# A nanobody interface with a class IV alcohol dehydrogenase

The starting design was a nanobody (VHH) whose three complementarity-determining regions (CDRs) lay across a largely helical surface of a class IV alcohol dehydrogenase from Bacillales.

Starting nanobody: QVQLVESGGGLVQPGGRLRLSCAASGFTSFFYLVQWYRQSPGTERELVAAIYFDGASTDYGDSVKGRFTISRDNAKTTVYLEMNSLKPEDTATYYCSAYRFGRNYWGRGTQVTVSS

Target, possibly a single domain of the protein: MTNVISVEELIKNKVKYEKSDDKIITATLAVPSINGNVKLSFTKNDIHDFHDTTKNIDPNLPKNEADELYGNAGYNLVYSIVAEPNLRNKELQEAYGCKEPFEIVKKIFEEGETGDIMDFAFTKAGFKNGKVVEVEDLKN

In silico complex, binder last:
């Protein structure tokens, strides 16, 4: 039975319901190309940082320059939100010849997998449109 | 292979309205930036409107601000351009462009003609 949410429920379960840009979101995702899982740990602020970066890119840049900047912003986001394995590990970075730390993402994940991780993060952070709908009597 | 498909163009009288659509084929991925551009013969392509992944952050070209509205649909990769109070100066081919991971995709365009 689904009812109007009560004040008591909202108070009792504050941790479950409270929204905050600092609230940590975690998840474990299977990544096919490496035959293994990664763990994400991030907040809404990681998504805001990505947005700020992309919004500051000049829309009149030549295509190659724009593509690189948007791509790097995406790789940086995934680099920031993957908590395990530790992508910041120096031996890992050296083994793959990374000049910038975020390059590890494009070296170990397929382009489509990077996109899937980003899509998941945007969804869990609430940026994919939710459905707020009027409740109708579904039964007579 | 990803293709963007524009639709909704046509011939309309001054003061009329049109709704353009931009939809992706080939994947259901999330585009974090979608833009509408337009171009008339003999002119440079100009930015008309942009919408970001949050569906709320938008930009508009000065000549269309207040008359055009860009939006995204829920749970789909479709972006709309609602064009109101159309003027002969809005006559152009309208193109959508979308970004995913630094890849910029362009549609083939849809013609909008506003006859005086």
């Amino acid at each position: 039975m689904t009812n109007v949410i009560s004040v008591e429920e909202l108070i009792k379960n504050k941790v479950k319901y409270e929204k905050s840009d600092d609230k940590i979101i975690t998840a474990t995702l299977a990544v096919p190309s490496i035959n293994g899982n990664v763990k994400l740990s991030f907040t809404k602020n990681d998504i805001h940082d990505f947005h700020d970066t992309t919004k500051n890119i000049d829309p009149n840049l030549p295509k190659n320059e724009a593509d690189e900047l948007y791509g790097n912003a995406g790789y940086n986001l995934v680099y920031s939100i993957v908590a395990e394995p530790n992508l910041r590990n120096k031996e890992l970075q050296e083994a793959y010849g990374c000049k910038e730390p975020f390059e590890i993402v494009k070296k170990i994940f397929e382009e489509g997998e990077t996109g899937d991780i980003m899509d998941f993060a945007f969804t869990k952070a609430g940026f994919k449109n939710g459905k707020v709908v009027e409740v109708e009597d579904l039964k007579n | 292979q990803v293709q963007l498909v524009e639709s909704g163009g046509g011939l309309v009288q001054p003061g009329g309205r049109l709704r353009l659509s931009c939809a992706a084929s080939g994947f259901t991925s999330f585009f974090y930036l979608v833009q509408w551009y337009r171009q008339s013969p003999g002119t440079e392509r100009e930015l008309v409107a942009a919408i970001y992944f949050d569906g709320a952050s938008t930009d508009y070209g000065d000549s269309v601000k207040g008359r055009f509205t860009i939006s995204r649909d829920n749970a789909k990769t479709t972006v709309y351009l609602e064009m109101n109070s159309l003027k002969p100066e809005d006559t152009a081919t309208y193109y959508c462009s979308a970004y995913r991971f630094g890849r910029n995709y362009w549609g083939r365009g849809t013609q909008v003609t506003v006859s005086s």

Residues are numbered sequentially along each chain, without an antibody numbering scheme. In the binder's CDR1, F30, Y32 and L33 covered the target's aromatic residues F50, Y70 and F122. In CDR2, Y52 and F53 met the target helix bearing I47, H51 and K55. In CDR3, Y99, F101 and R103 lay against target D67, M118 and E111, respectively.

All structures and outcomes were computed rather than measured, and each change in binding expresses how a structure prediction model rated that variant's interface. Each trial modified the baseline, meaning the best design up to that point.

## The aromatic surface and the adjoining helices

Trial 1 combined L33->F and F53->H. Binder L33 had rested against target Y70, and F53 against target I47, H51, F122 and F127. Predicted binding was much weaker, and the starting design remained the baseline. The variant could not be placed reliably on the target. Crowding at position 33 and added polarity at position 53 were both plausible causes.

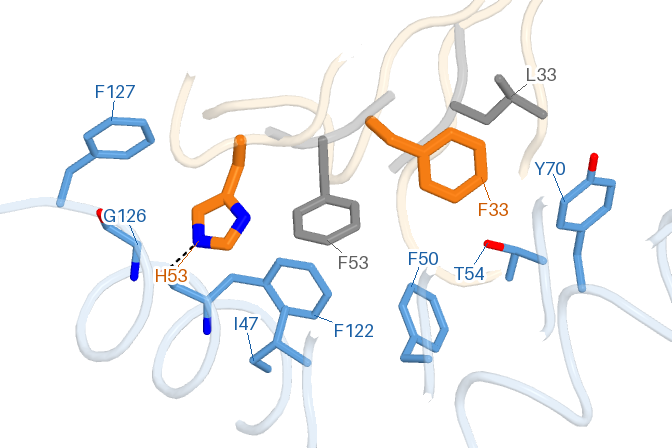
L33->F and F53->H near target I47, Y70, F122 and F127, with old side chains in gray, new ones in orange and target residues in blue. Each close-up shows one of several predicted models, with close polar atoms joined by dashes; a bond that most other predictions lack is treated as absent in the text.

Trial 2 made the substitution F101->I in CDR3, where the phenylalanine had touched target G115 and M118. Predicted affinity increased, and I101 was carried forward. The isoleucine met target G74, T114 and M118, while binder Y99 gained a hydrogen bond to target K63 and binder N104 reached target D67. A compact, branched side chain probably fitted between the helices more easily than a ring.

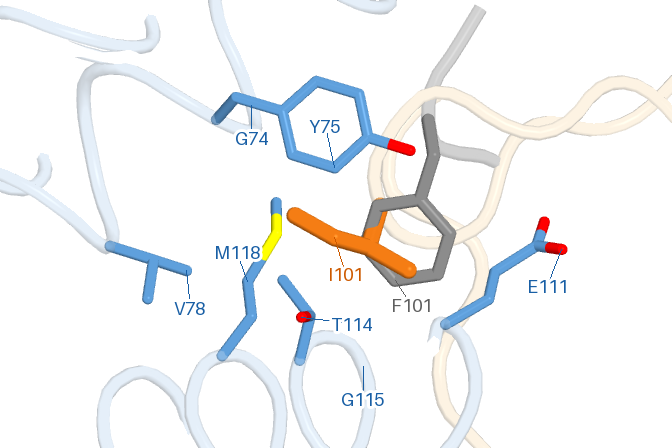
F101->I among target G74, T114, G115 and M118.

Trial 3 paired Y32->W with R100->Q. Binder Y32 had contacted target F50, M118 and F122, while R100 had touched target G115 and formed salt bridges with D116 and D119. Predicted binding was improved, and both substitutions entered the baseline. W32 kept the tyrosine's partners and added target T54 and Y70, whereas Q100 made no persistent contact. Binder Q35, Y37 and L47 gained hydrogen bonds to target Y70, P59 and N60, respectively, although binder S57 and S97 lost theirs. The broader indole may have outweighed the missing salt bridges, but this trial could not separate the substitutions.

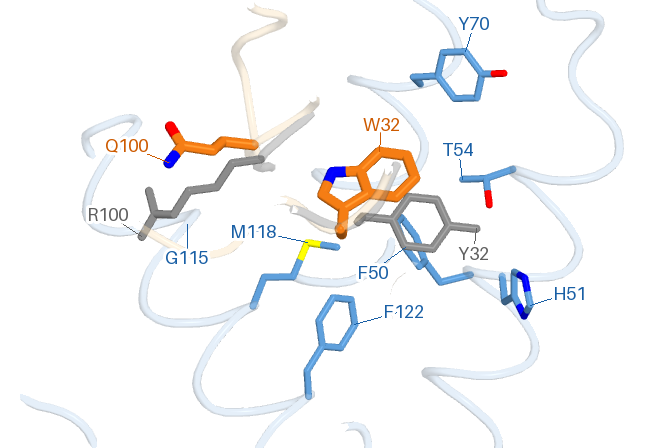
Y32->W and R100->Q with target F50, T54, Y70, G115, M118 and F122.

In trial 4, F53->L replaced a ring surrounded by target I47, F50, H51, F122 and F127. Predicted affinity was lower, so F53 was kept. Leucine reached only target F122 and F127, suggesting that it was too small to span this hydrophobic patch.

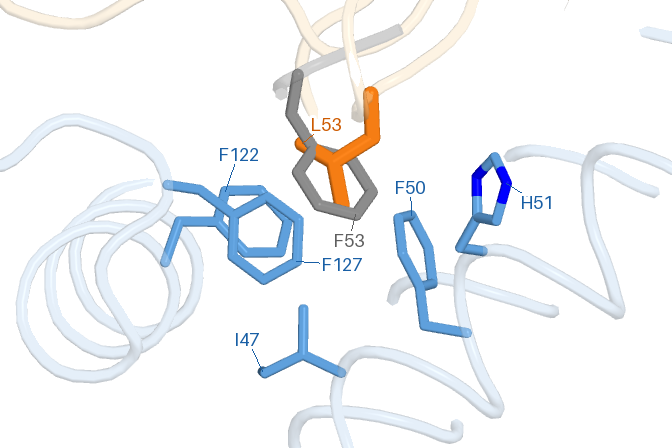
F53->L beside target I47, F50, H51, F122 and F127.

Trial 5 introduced Y52->M and G102->V. Binder Y52 had lain along target H51 and K55, and G102 had grazed target Y75 and E111. The pair was predicted to be deleterious and was dropped. M52 added target T54 to the existing contacts, and V102 settled against target G71, Y75 and E111, but the hydrogen bonds from binder Q35, Y37 and L47 disappeared. Closer local packing may have come at the expense of the fit elsewhere.

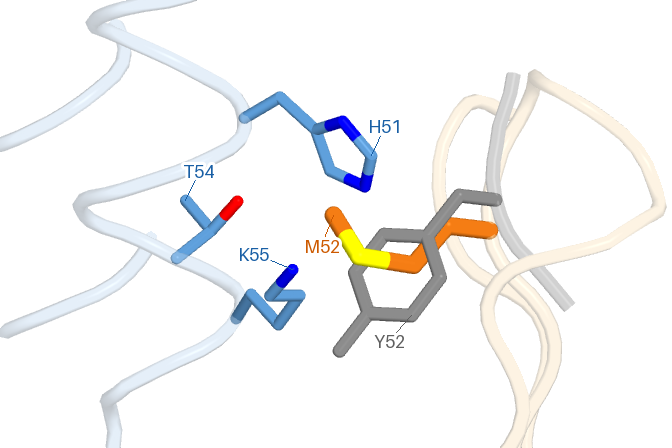
Y52->M against target H51, T54 and K55.

## CDR1 and CDR3 across the helical face

Trial 6 combined W32->P with I101->L. The tryptophan had spanned target F50, T54, Y70, M118 and F122, and the isoleucine had met target G74, T114, G115 and M118. Predicted binding was greatly reduced, and the baseline stood. The nanobody shifted, leaving P32 without a lasting contact and L101 touching only target G115. Binder L33 and Q35 also lost their hold on target Y70. Reduced hydrophobic packing in both loops was a likely cause.

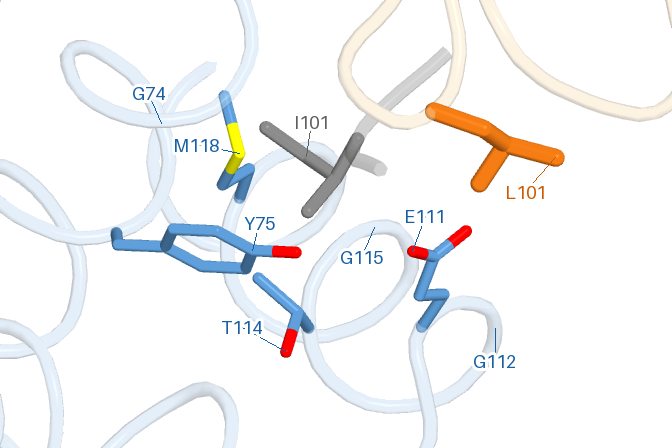
I101->L near target G74, T114, G115 and M118.

Trial 7 tested Y99->R, replacing a tyrosine that had touched target D67 and Y70 and formed a hydrogen bond with D67. Predicted binding was essentially unchanged, and Y99 was retained. Arginine formed a salt bridge with target D67 and still lay against Y70, so it apparently exchanged one polar interaction for another of similar value.

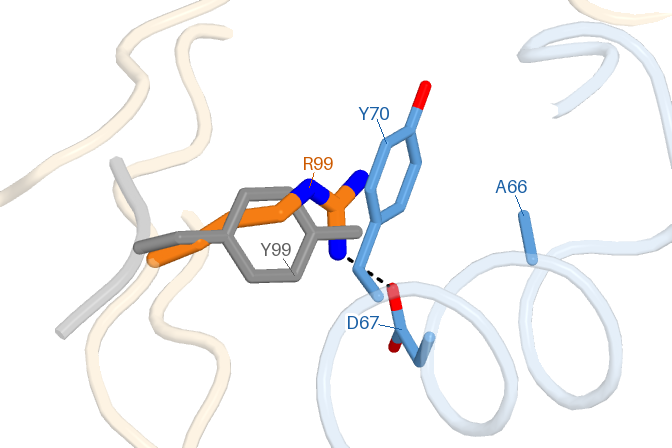
Y99->R beside target A66, D67 and Y70.

In trial 8, W32->P was paired with I101->G, altering the residues that had covered the target's F50, Y70 and F122 rings and the surface around its G74 and M118. Predicted affinity decreased sharply, and neither substitution was kept. The nanobody adopted a different orientation, with P32 brushing target H51 and G101 making no consistent contact. The loss of hydrophobic bulk probably mattered, and proline and glycine may also have altered the loops' conformations.

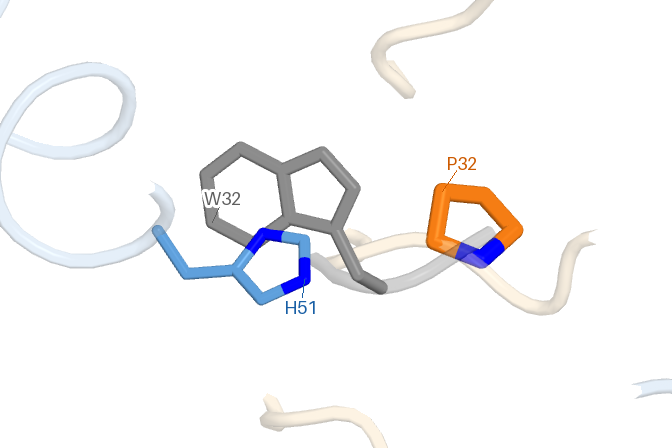
W32->P near target H51, with the baseline binder superimposed on the variant's pose.

## CDR1 and CDR2 around target H51 and Y70

Trial 9 made the substitution F53->R at the site bordered by target I47, F50, H51, F122 and F127. It was predicted to be strongly deleterious and was rejected. No dependable binding mode emerged, but a charged group would be expected to suit this mostly nonpolar patch poorly.

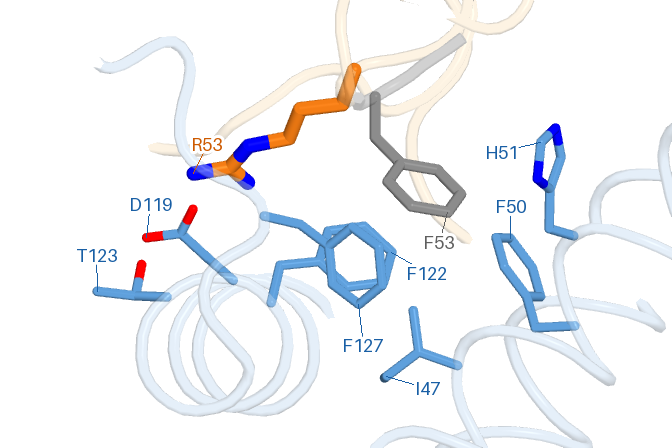
F53->R superimposed on the baseline pose, among target I47, F50, H51, F122 and F127.

Trial 10 examined Q35->V, where the glutamine had formed a hydrogen bond with target Y70. Predicted binding was far weaker, and Q35 stayed. Valine made no stable contact with the target. Being shorter and nonpolar, it could not replace the amide's hydrogen bond, which therefore appeared important.

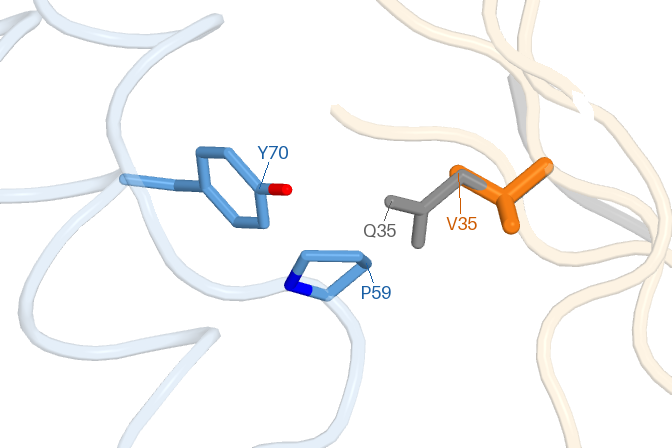
Q35->V near target P59 and Y70.

Trial 11 joined F30->M with Y52->I. Binder F30 had contacted target D119 and F122, and Y52 had contacted target H51 and K55. Predicted affinity was much lower, and the baseline was retained. The complex was too uncertain for its contacts to explain the result, and the effects of removing the two rings could not be separated.

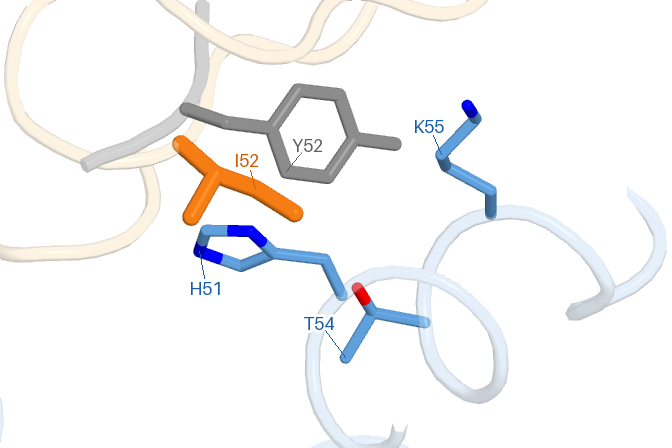
Y52->I with target H51, T54 and K55.

Trial 12 changed only the tyrosine beside target H51 and K55, through Y52->Q. Predicted binding was markedly reduced, so Y52 was kept. This variant also lacked a reliable placement. A flexible, polar side chain was probably a poor replacement for a flat ring against the histidine and the lysine's aliphatic stem.

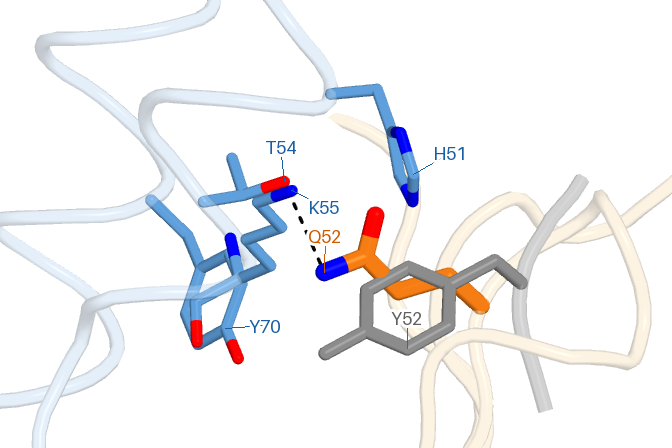
Y52->Q near target H51, T54, K55 and Y70.

Trial 13 combined W32->Y with L33->I. Both original residues had touched target Y70, and W32 had also reached target F50, T54, M118 and F122. Predicted affinity decreased, and the pair was discarded. I33 still met target Y70, but Y32 retained only target F50 and M118, and binder Y99 lost its hydrogen bond to target D67. The smaller ring offered one explanation, although isoleucine's branching may have contributed.

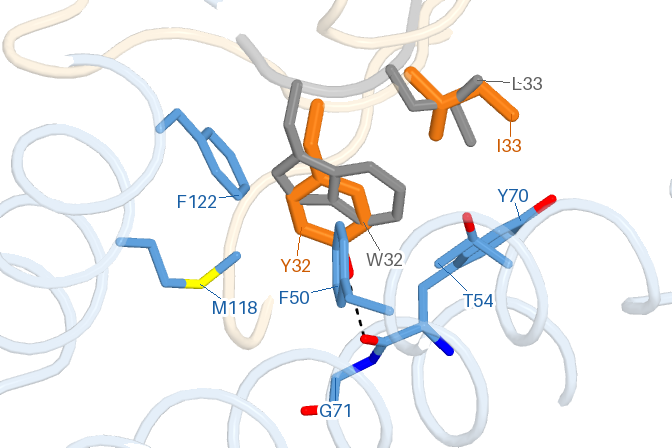
W32->Y and L33->I among target F50, T54, Y70, M118 and F122.

In trial 14, L33->D replaced the leucine that had leaned on target Y70. Predicted binding was much weaker, and L33 remained. The nanobody moved, D33 formed a hydrogen bond with target H51, and binder W32 lost target F50, T54 and Y70. The cost of burying a carboxylate beside these aromatic residues may have driven the rearrangement.

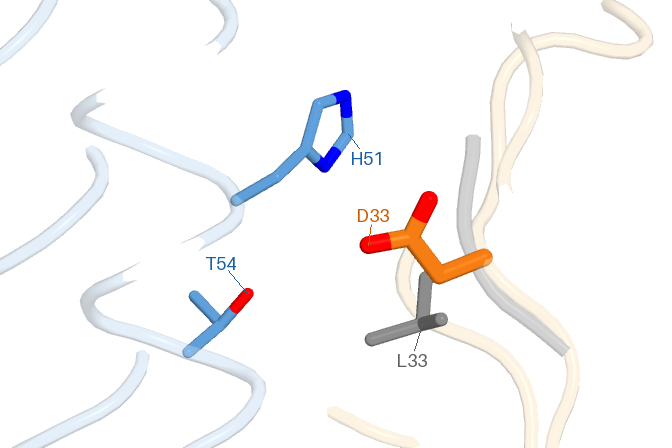
L33->D near target H51 and T54, with the baseline binder superimposed on the variant's pose.

## The acidic flanks and the aromatic centre

Trial 15 combined Y99->R with Q100->R. Binder Y99 had engaged target D67 and Y70, whereas Q100 had no regular partner. Predicted affinity was higher, and both arginines joined the baseline. R99 formed a salt bridge with target D67 and lay against Y70, while R100 touched target G115 and regained the salt bridges with D116 and D119. Because Y99->R alone had been predicted to be neutral, the gain probably came from charge pairing at position 100, possibly aided by R99.

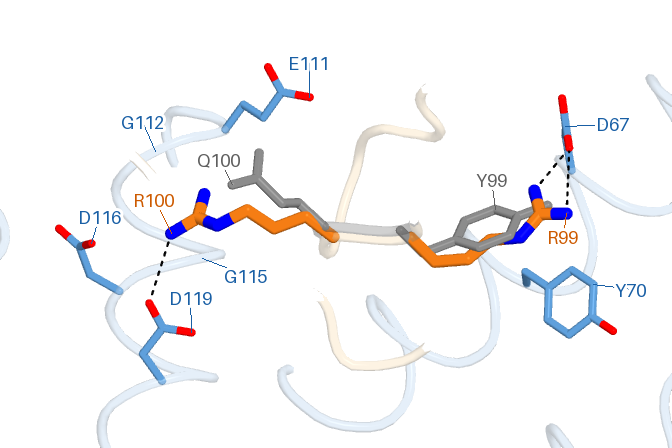
Y99->R and Q100->R with target D67, Y70, G115, D116 and D119.

Trial 16 tested N104->T. The asparagine had rested on target D67 and formed a hydrogen bond with its backbone. The substitution was predicted to be beneficial and was adopted. Threonine only skimmed target D67, so its own contacts did not explain the gain. Binder I101, however, exchanged target V78 and T114 for F50 and a main-chain hydrogen bond with G115, and the backbone of binder G102 formed a hydrogen bond with target Y75. CDR3 may have settled into a more favorable position.

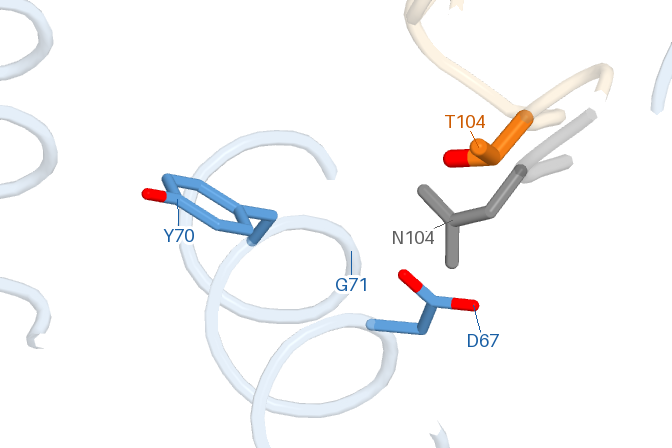
N104->T beside target D67, Y70 and G71.

Trial 17 made W32->Y alone, replacing an indole that had contacted target F50, T54, Y70 and F122. Predicted binding was reduced, and W32 was retained. Tyrosine met target F50, T54, M118 and F122 and formed a hydrogen bond with the Y70 backbone, but binder I101 and G102 lost their backbone hydrogen bonds. Tryptophan may have supported the overall seating of the loops, consistent with its having contributed to the gain in trial 3.

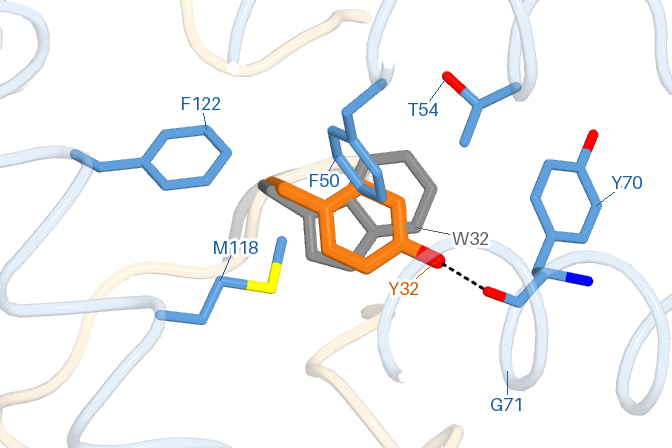
W32->Y among target F50, T54, Y70, M118 and F122.

## The complete interface

The best design arose in trial 16 and carried Y32->W, Y99->R, F101->I and N104->T. Its predicted binding was far stronger than that of the starting design, and its interface was modelled with confidence.

Final nanobody: QVQLVESGGGLVQPGGRLRLSCAASGFTSFFWLVQWYRQSPGTERELVAAIYFDGASTDYGDSVKGRFTISRDNAKTTVYLEMNSLKPEDTATYYCSARRIGRTYWGRGTQVTVSS

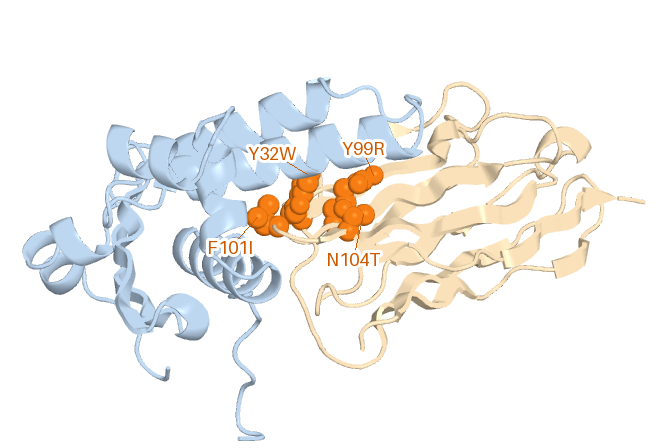
The whole final complex, with the target in pale blue, the binder in pale orange and the side chains that differ from the start as orange spheres.

The predictions favored a hydrophobic centre with large rings on the binder: tryptophan at position 32 against target F50, Y70 and F122, phenylalanine at 53 between target I47 and F127, and tyrosine at 52 along target H51 and K55. Target Y70 was well served by leucine at binder position 33 and a hydrogen-bonding glutamine at 35.

In CDR3, they favored arginine at 100 opposite target D116 and D119, isoleucine over phenylalanine at 101, and threonine over asparagine at 104. Position 99 accepted either tyrosine or arginine opposite target D67. The predictions argued against a charge at 33 or 53, the loss of the amide at 35, a smaller ring at 32, and nonaromatic replacements at 52 or 53. Proline at 32 was also disfavored, although it was tested only alongside substitutions at 101.